# Reshaping a nanobody against archaeal ribosomal protein uL23

A phenylalanine in a short helical stretch is the landmark of this site on the archaeal large ribosomal subunit protein uL23. The surrounding surface mixes helix, strand and loop, with several leucines and isoleucines, a tyrosine and a few charged side chains. The binder is a nanobody of 116 residues.

Target sequence: MKNYDVLINPLTTEKSVRLMETENKLTFIVAKNASKKMIKDAAETLFSLKVKKVNTHNNLGKKIAVVTLHPDFNAMDVATKLGII

Starting nanobody: QVQLVESGGGLVQPGGRLRLSCAASGFTLRILVMQWYRQSPGTERELVAAITIRGGITDYGDSVKGRFTISRDNAKTTVYLEMNSLKPEDTATYYCSARVFSRQYWGRGTQVTVSS

Computed backbone of the complex, before any changes:
């Protein structure tokens, strides 16, 4: 699976934005068969940043990844530069 | 509106060189990857080269490694394909593609013909 097939859409729900602001986290819908390592590698490569950890869960039939950024990177700044917010 | 515009195609002799350009405009979300594909009549499109826009990490199809180079301009959404040591087998329509997360967008294509 290529990096650009792993991250499907960013989420910009009220909760997702709060996580950006308070916990330095970005939230994405990801491919169902994507592992945490694949998600980490895709985010680091595509966004040129470092990932501290990845948590995943299912919601309404979609796989959701919550990506915690390394402290050297600010989730709000990254989201702005990507056009997410 | 989203737009990808290819240029630089043409007719060239075997062993020659060409430089293709692709300019992207109208994207609201940041493009993550830009790619070149090619297609000859009767075949499926094949990936030629890809580059990550933020990190500059490149990937190439096996048949073009060492001969083609993908690059991007600083801070802009233009990518280039430098094609060296061209062969008749490289004759195809070359398409620019952009990836915004998993969504893929296509240009109209530019023709490259390698012939004596």
């Amino acid at each position: 699976m290529k990096n650009y097939d792993v991250l499907i859409n960013p989420l910009t729900t009220e909760k997702s934005v709060r996580l950006m602001e308070t916990e330095n986290k970005l939230t994405f819908i990801v491919a169902k068969n994507a592992s945490k390592k694949m998600i980490k590698d895709a985010a680091e490569t595509l966004f040129s940043l470092k990932v501290k950890k990845v948590n995943t869960h299912n919601n309404l039939g979609k796989k959701i990844a919550v990506v915690t950024l390394h402290p050297d990177f600010n989730a709000m700044d990254v989201a702005t530069k990507l056009g997410i917010i | 509106q989203v737009q990808l515009v290819e240029s630089g195609g043409g007719l060239v002799q075997p062993g020659g060189r060409l430089r293709l350009s692709c300019a992207a405009s109208g994207f609201t979300l940041r493009i993550l990857v830009m790619q070149w594909y090619r297609q000859s009549p009767g075949t499926e499109r094949e990936l030629v080269a890809a580059i990550t826009i933020r990190g500059g990490i490149t990937d190439y199809g096996d048949s073009v490694k060492g001969r083609f180079t993908i690059s991007r301009d600083n801070a802009k959404t233009t990518v280039y394909l430098e094609m060296n040591s061209l062969k008749p087998e490289d004759t195809a329509t070359y398409y620019c593609s952009a990836r915004v997360f998993s969504r893929q967008y296509w240009g109209r294509g530019t023709q490259v013909t390698v012939s004596s």

All structures and effects on binding here are computed, and however plausible, none has been measured. Residues are numbered sequentially along each chain, with no antibody scheme applied.

In the starting model, the nanobody's CDR1 lies against target Leu46, Phe47, Lys81, Leu82 and Gly83, while its Val33 and Gln35 meet target Tyr4. CDR2 reaches Phe47, Ser48 and Lys2, and CDR3 covers the region from Tyr4 to Pro10 along with Phe28, Phe47 and Ile84. Each trial is built on and compared with the best design so far, called the parent.

## 1. Phe101Leu

Phe101Leu is predicted to weaken binding sharply. In the parent, this CDR3 ring sits among target Leu7, Ile8, Pro10, Phe28, Phe47 and Ile84, and with leucine the nanobody cannot be placed reliably. Leucine is hydrophobic too, but smaller and without a flat face, so it probably fills this patch poorly.

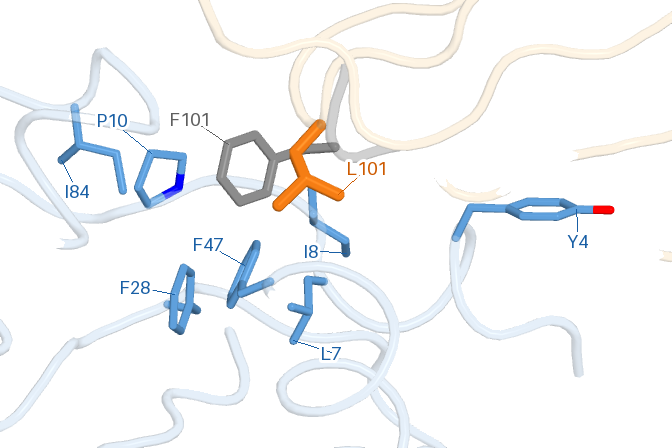
Phe101Leu laid onto the parent's pose, with the old side chain in gray, the new one in orange and target residues, including Pro10, Phe28 and Phe47, in blue. The close-ups each come from a single predicted structure, whose polar contacts are dashed; the text follows the consensus of the predictions, so the two can differ.

## 2. Phe101Trp

Phe101Trp underperforms in silico. The side chain remains aromatic, yet no dependable pose emerges to replace phenylalanine's contacts. The setback is milder than with leucine, which suggests that a ring helps but the larger indole fits awkwardly.

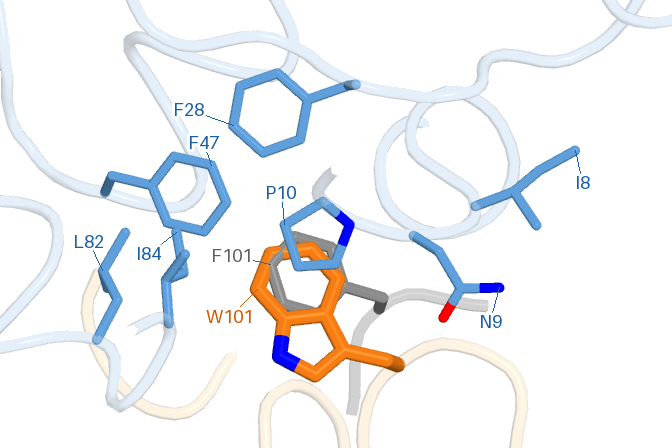
Phe101Trp near target Pro10, Phe28, Phe47 and Ile84.

## 3. Arg99Lys

With Arg99Lys, binding is predicted to weaken. Like arginine, the CDR3 lysine rests against target Tyr4 and forms a salt bridge with Asp5, and it adds a hydrogen bond to the Tyr4 backbone. Elsewhere, nanobody Leu32 loses touch with target Leu46. That loss may matter, but the local contacts do not explain the decline.

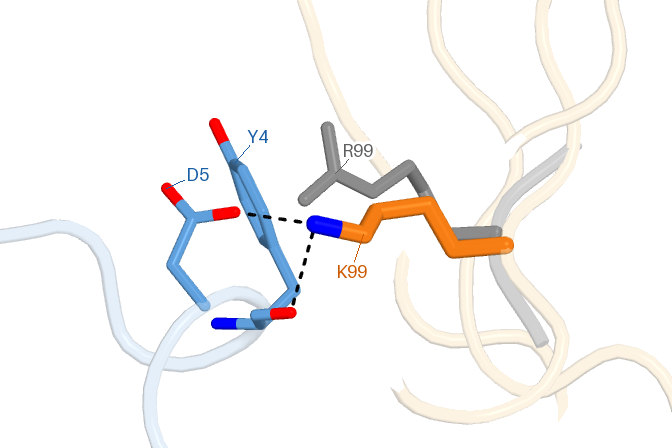
Arg99Lys beside target Tyr4 and Asp5.

## 4. Ser102Phe

Ser102Phe underperforms in silico by a wide margin. The parent's serine, in CDR3, touches target Ile8 and makes a main-chain hydrogen bond with Leu7, whereas the variant has no trustworthy pose. The ring may disturb this close approach of the backbones, though that is only a guess.

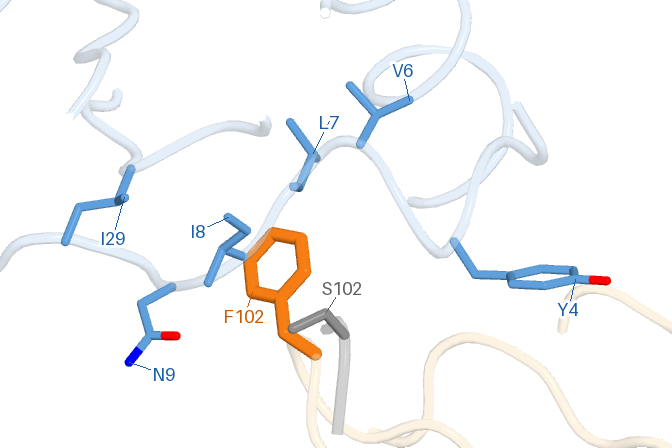
Ser102Phe laid onto the parent's pose near target Leu7, Ile8 and Asn9.

## 5. Arg54Leu/Arg99Lys

Together, Arg54Leu/Arg99Lys are predicted to strengthen binding. In CDR2, arginine lay against target Phe47 and hydrogen-bonded to its backbone; leucine gives up that bond and nestles against both Phe47 and Lys81. Lys99 keeps the Tyr4 contact and the Asp5 salt bridge.

Other nanobody residues adjust. Ser102 exchanges its backbone bond to target Leu7 for hydrogen bonding with Ile8, Gly55 loses its bond to Ser48, and Phe101 leaves Ile84.

Arg99Lys was unfavorable alone, so Leu54 is the likelier source of the gain, although it is not tested by itself. A neutral, oily side chain could suit both the Phe47 ring and the hydrocarbon stem of Lys81. This variant becomes the parent.

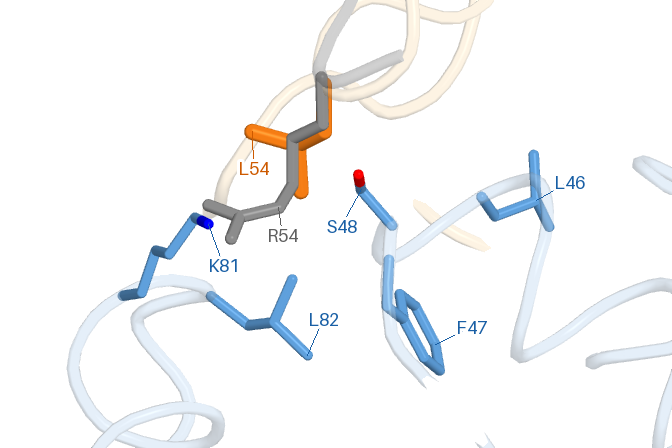
Arg54Leu beside target Phe47, Ser48 and Lys81.

## 6. Asp59Glu/Ser102Tyr

Asp59Glu/Ser102Tyr performs on a par with the parent in silico. In CDR2, Asp59 only grazes target Lys2, while the longer glutamate lies against it and forms a salt bridge. Tyr102 keeps the contact and main-chain bond with target Ile8 but loses serine's additional hydrogen bond to that backbone.

The effects may cancel, or both may be small. Either way, position 102 can hold a ring in this setting, so bulk alone does not explain trial 4. Neither change is kept.

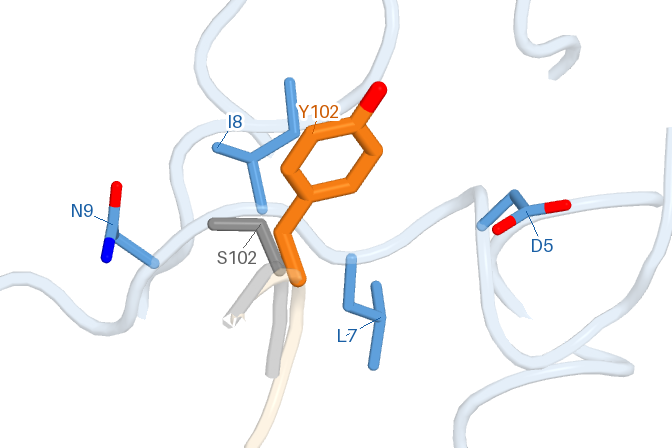
Ser102Tyr next to target Leu7, Ile8 and Asn9.

## 7. Phe101Ser

Phe101Ser is predicted to weaken binding greatly. The ring in the current parent touches target Asn9, Pro10, Phe28 and Phe47, and without it the model finds no convincing placement. A small, polar serine would leave this mostly nonpolar surface uncovered.

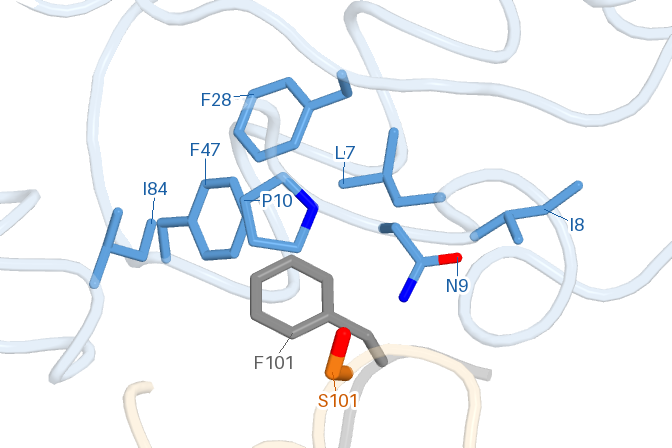
Phe101Ser laid onto the parent's pose near target Asn9, Pro10, Phe28 and Phe47.

## 8. Gly55Tyr

Gly55Tyr heavily underperforms the parent in silico. This CDR2 glycine just brushes target Ser48, and the tyrosine variant yields no reliable complex. Glycine permits tight approaches and backbone angles that other residues resist, so tyrosine may crowd the target or distort the loop.

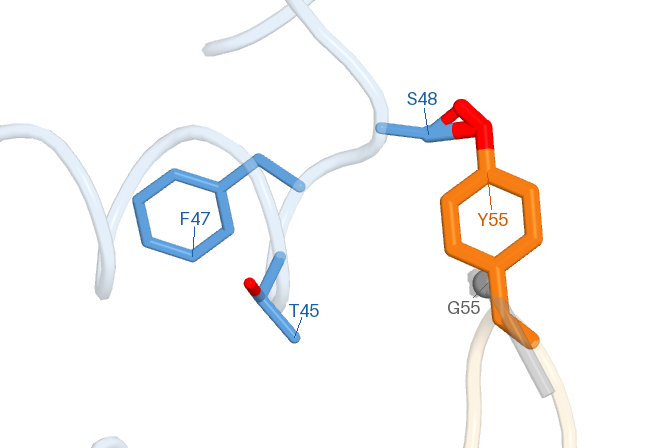
Gly55Tyr near target Thr45, Phe47 and Ser48.

## 9. Leu54Phe/Phe101Met

For Leu54Phe/Phe101Met, the prediction is much weaker binding. Both parent residues touch target Phe47, with Leu54 also meeting Lys81 and Phe101 meeting Asn9, Pro10 and Phe28. The variant's pose is too uncertain to assign new contacts. Losing the ring at 101 would fit the earlier trials, but the two effects cannot be separated. The parent stays.

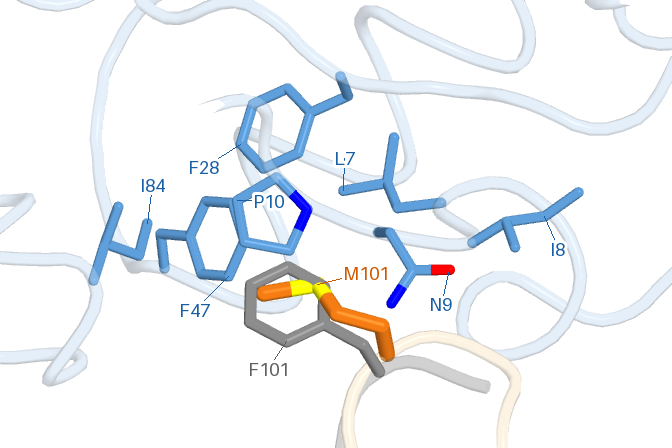
Phe101Met near target Pro10, Phe28 and Phe47.

## 10. Leu32Phe

Leu32Phe underperforms in silico. The CDR1 leucine rests on target Phe47, and phenylalanine extends that contact to Leu7 and Leu46. Nanobody Gly55 also regains its bond to Ser48. However, nanobody Phe101 loses contact with Phe47, so the larger residue seems to gain ground at the expense of an important neighbor.

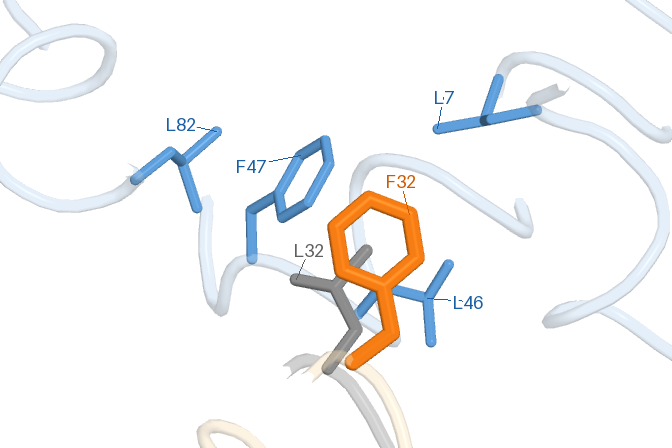
Leu32Phe among target Leu7, Leu46 and Phe47.

## 11. Leu32Asp

A large predicted weakening of binding follows Leu32Asp. Leucine's contact with target Phe47 gives way to a complex that cannot be modelled with confidence. Burying a carboxylate against a nonpolar surface would strip away its water with little in return, a likely reason for the result.

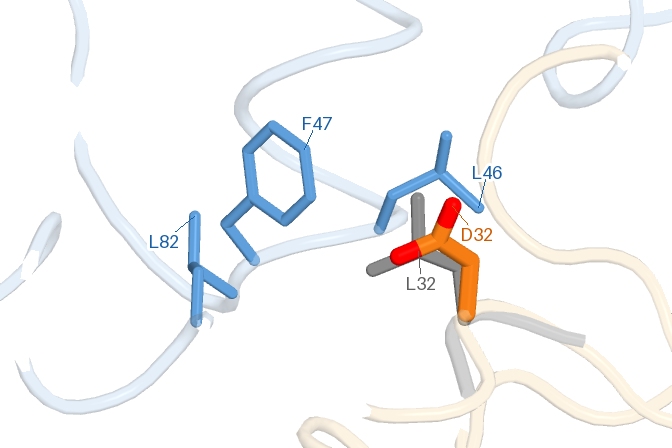
Leu32Asp near target Leu46, Phe47 and Leu82.

## 12. Arg30Gln

Arg30Gln outperforms the parent in silico. At this CDR1 position, both residues lie against target Leu82 and share a main-chain hydrogen bond with it, so the contacts do not account for the gain. Removing a positive charge near target Lys81 may ease repulsion. Gln30 is carried forward.

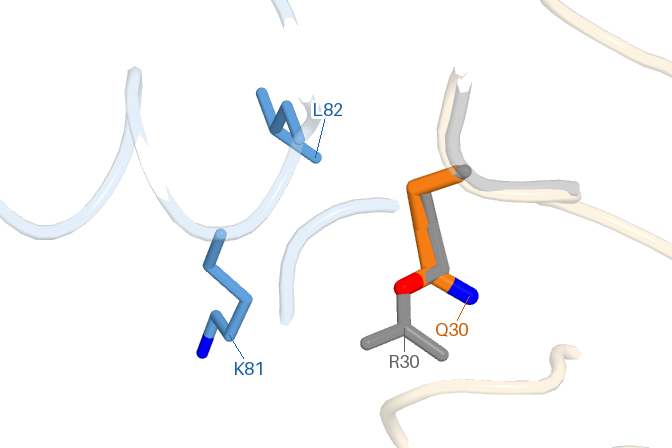
Arg30Gln beside target Lys81 and Leu82.

## 13. Lys99Arg

Lys99Arg, which restores the starting residue, is predicted to strengthen binding. The contact with target Tyr4 and the salt bridge to Asp5 persist, while nanobody Ser102 shifts its main-chain bond from Ile8 back to Leu7.

Arginine has now bettered lysine in two backgrounds, perhaps because its shape suits the surface by Tyr4. This also supports crediting Leu54 in trial 5. The new parent has Gln30, Leu54 and Arg99.

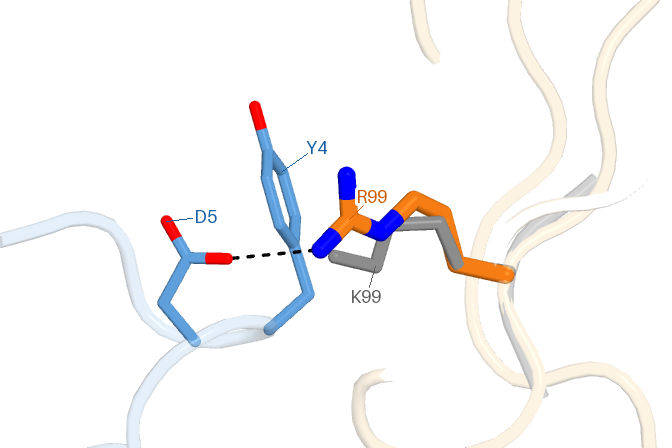
Lys99Arg next to target Tyr4 and Asp5.

## 14. Leu32Ile

Leu32Ile underperforms badly in silico. Isoleucine touches target Leu46 and Phe47, just as leucine does in this parent, but the wider interface shifts. Nanobody Gln35 loses its hydrogen bond to Tyr4, Phe101 leaves Leu7, and the main-chain bond of Ser102 moves from Leu7 to Ile8.

New contacts, from nanobody Ile57 to target Thr45 and a salt bridge from Asp59 to Lys2, do not make up the difference. Isoleucine branches closer to the backbone, which may be enough to reseat the nanobody. Position 32 appears to select for shape as well as hydrophobicity.

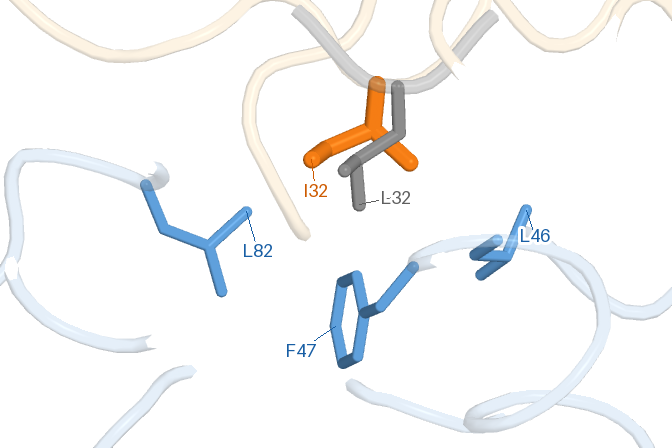
Leu32Ile beside target Leu46, Phe47 and Leu82.

## 15. Leu29Ser

Leu29Ser is predicted to weaken binding. In CDR1, leucine covers target Gly83, whereas serine only skims Leu82 and Gly83. A target glycine leaves its backbone exposed, and a larger nonpolar partner probably covers it better. Nanobody Asp59 gains a salt bridge to Lys2 and Ser102 a main-chain bond to Ile8, again without rescuing the variant.

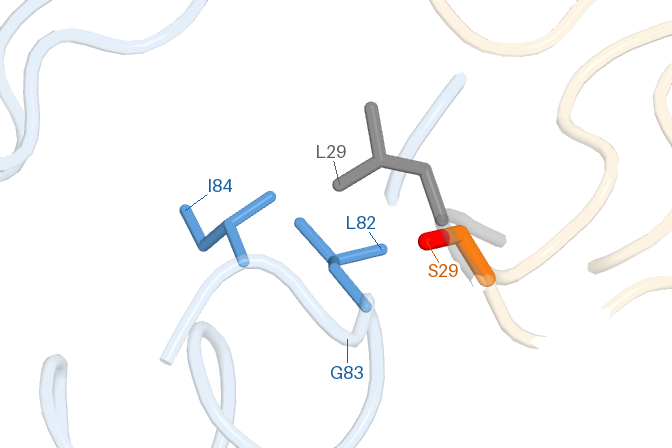
Leu29Ser near target Leu82, Gly83 and Ile84.

## 16. Arg99Ile

Arg99Ile leaves predicted binding essentially unchanged. Isoleucine still rests against target Tyr4 but cannot form the Asp5 salt bridge, and nanobody Ser102 loses its main-chain bond to Leu7. The charge pair therefore looks dispensable. Since lysine keeps that pair and still trails arginine, the fit against Tyr4 may matter more than charge. The parent retains Arg99.

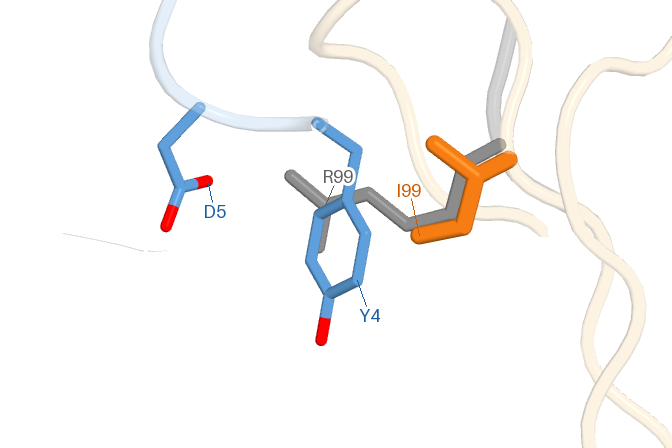
Arg99Ile beside target Tyr4 and Asp5.

## 17. Leu54Arg/Gln104Glu

Leu54Arg/Gln104Glu is predicted to weaken binding substantially. Arg54 touches target Phe47 and recovers the hydrogen bond to its backbone, but loses leucine's contact with Lys81. Position 104 in CDR3 makes no lasting contact with the target as either residue. Nanobody Phe101 picks up Ile8, and Ser102 moves its main-chain bond from Leu7 to Ile8.

The result agrees with a preference for leucine at 54, although an indirect effect of Glu104 cannot be excluded. Neither change is kept.

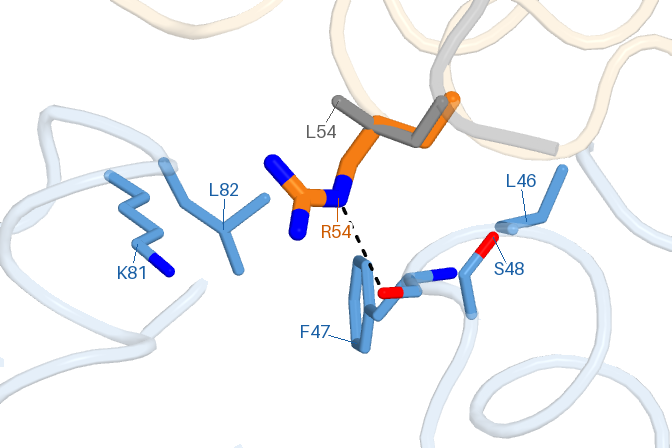
Leu54Arg near target Phe47, Ser48 and Lys81.

## The final design

The best design is the parent established in trial 13. It differs from the start only by Arg30Gln/Arg54Leu, has a confidently modelled interface, and far outperforms the starting nanobody in silico.

Final nanobody: QVQLVESGGGLVQPGGRLRLSCAASGFTLQILVMQWYRQSPGTERELVAAITILGGITDYGDSVKGRFTISRDNAKTTVYLEMNSLKPEDTATYYCSARVFSRQYWGRGTQVTVSS

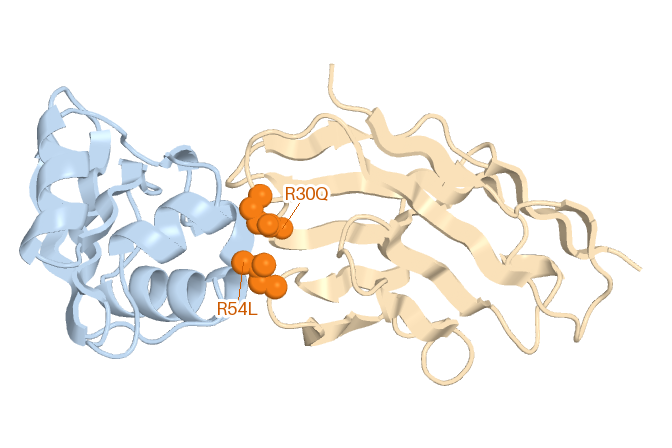
The final complex, with the target in pale blue, the nanobody in pale orange and the side chains that differ from the start as orange spheres.

## What this target wants from a binder

The predictions favor a closely fitted hydrophobic cluster around target Phe47, supplied by nanobody Leu32, Leu54 and Phe101. Position 101 does best with phenylalanine, which also reaches Leu7, Pro10 and Phe28. Position 32 prefers leucine to a larger, charged or differently branched residue. Leucine also appears to suit position 54, though that evidence comes from paired changes.

Near target Lys81 to Gly83, the models favor leucine at 29 and neutral glutamine over arginine at 30, with the main-chain bond to Leu82 intact. At target Tyr4, arginine or isoleucine serves at 99, while lysine does less well. Nanobody Val33 and Gln35 also meet Tyr4 but are not varied. Serine at 102 provides hydrogen bonds to the backbone of Leu7 and Ile8.

The computed results argue against replacing Phe101 or Leu32, shrinking Leu29 to serine, putting tyrosine at 55 or phenylalanine at 102, and probably against restoring arginine at 54. Salt bridges to target Lys2 or Asp5 show no clear predicted benefit, so the fit of the hydrophobic cluster comes first.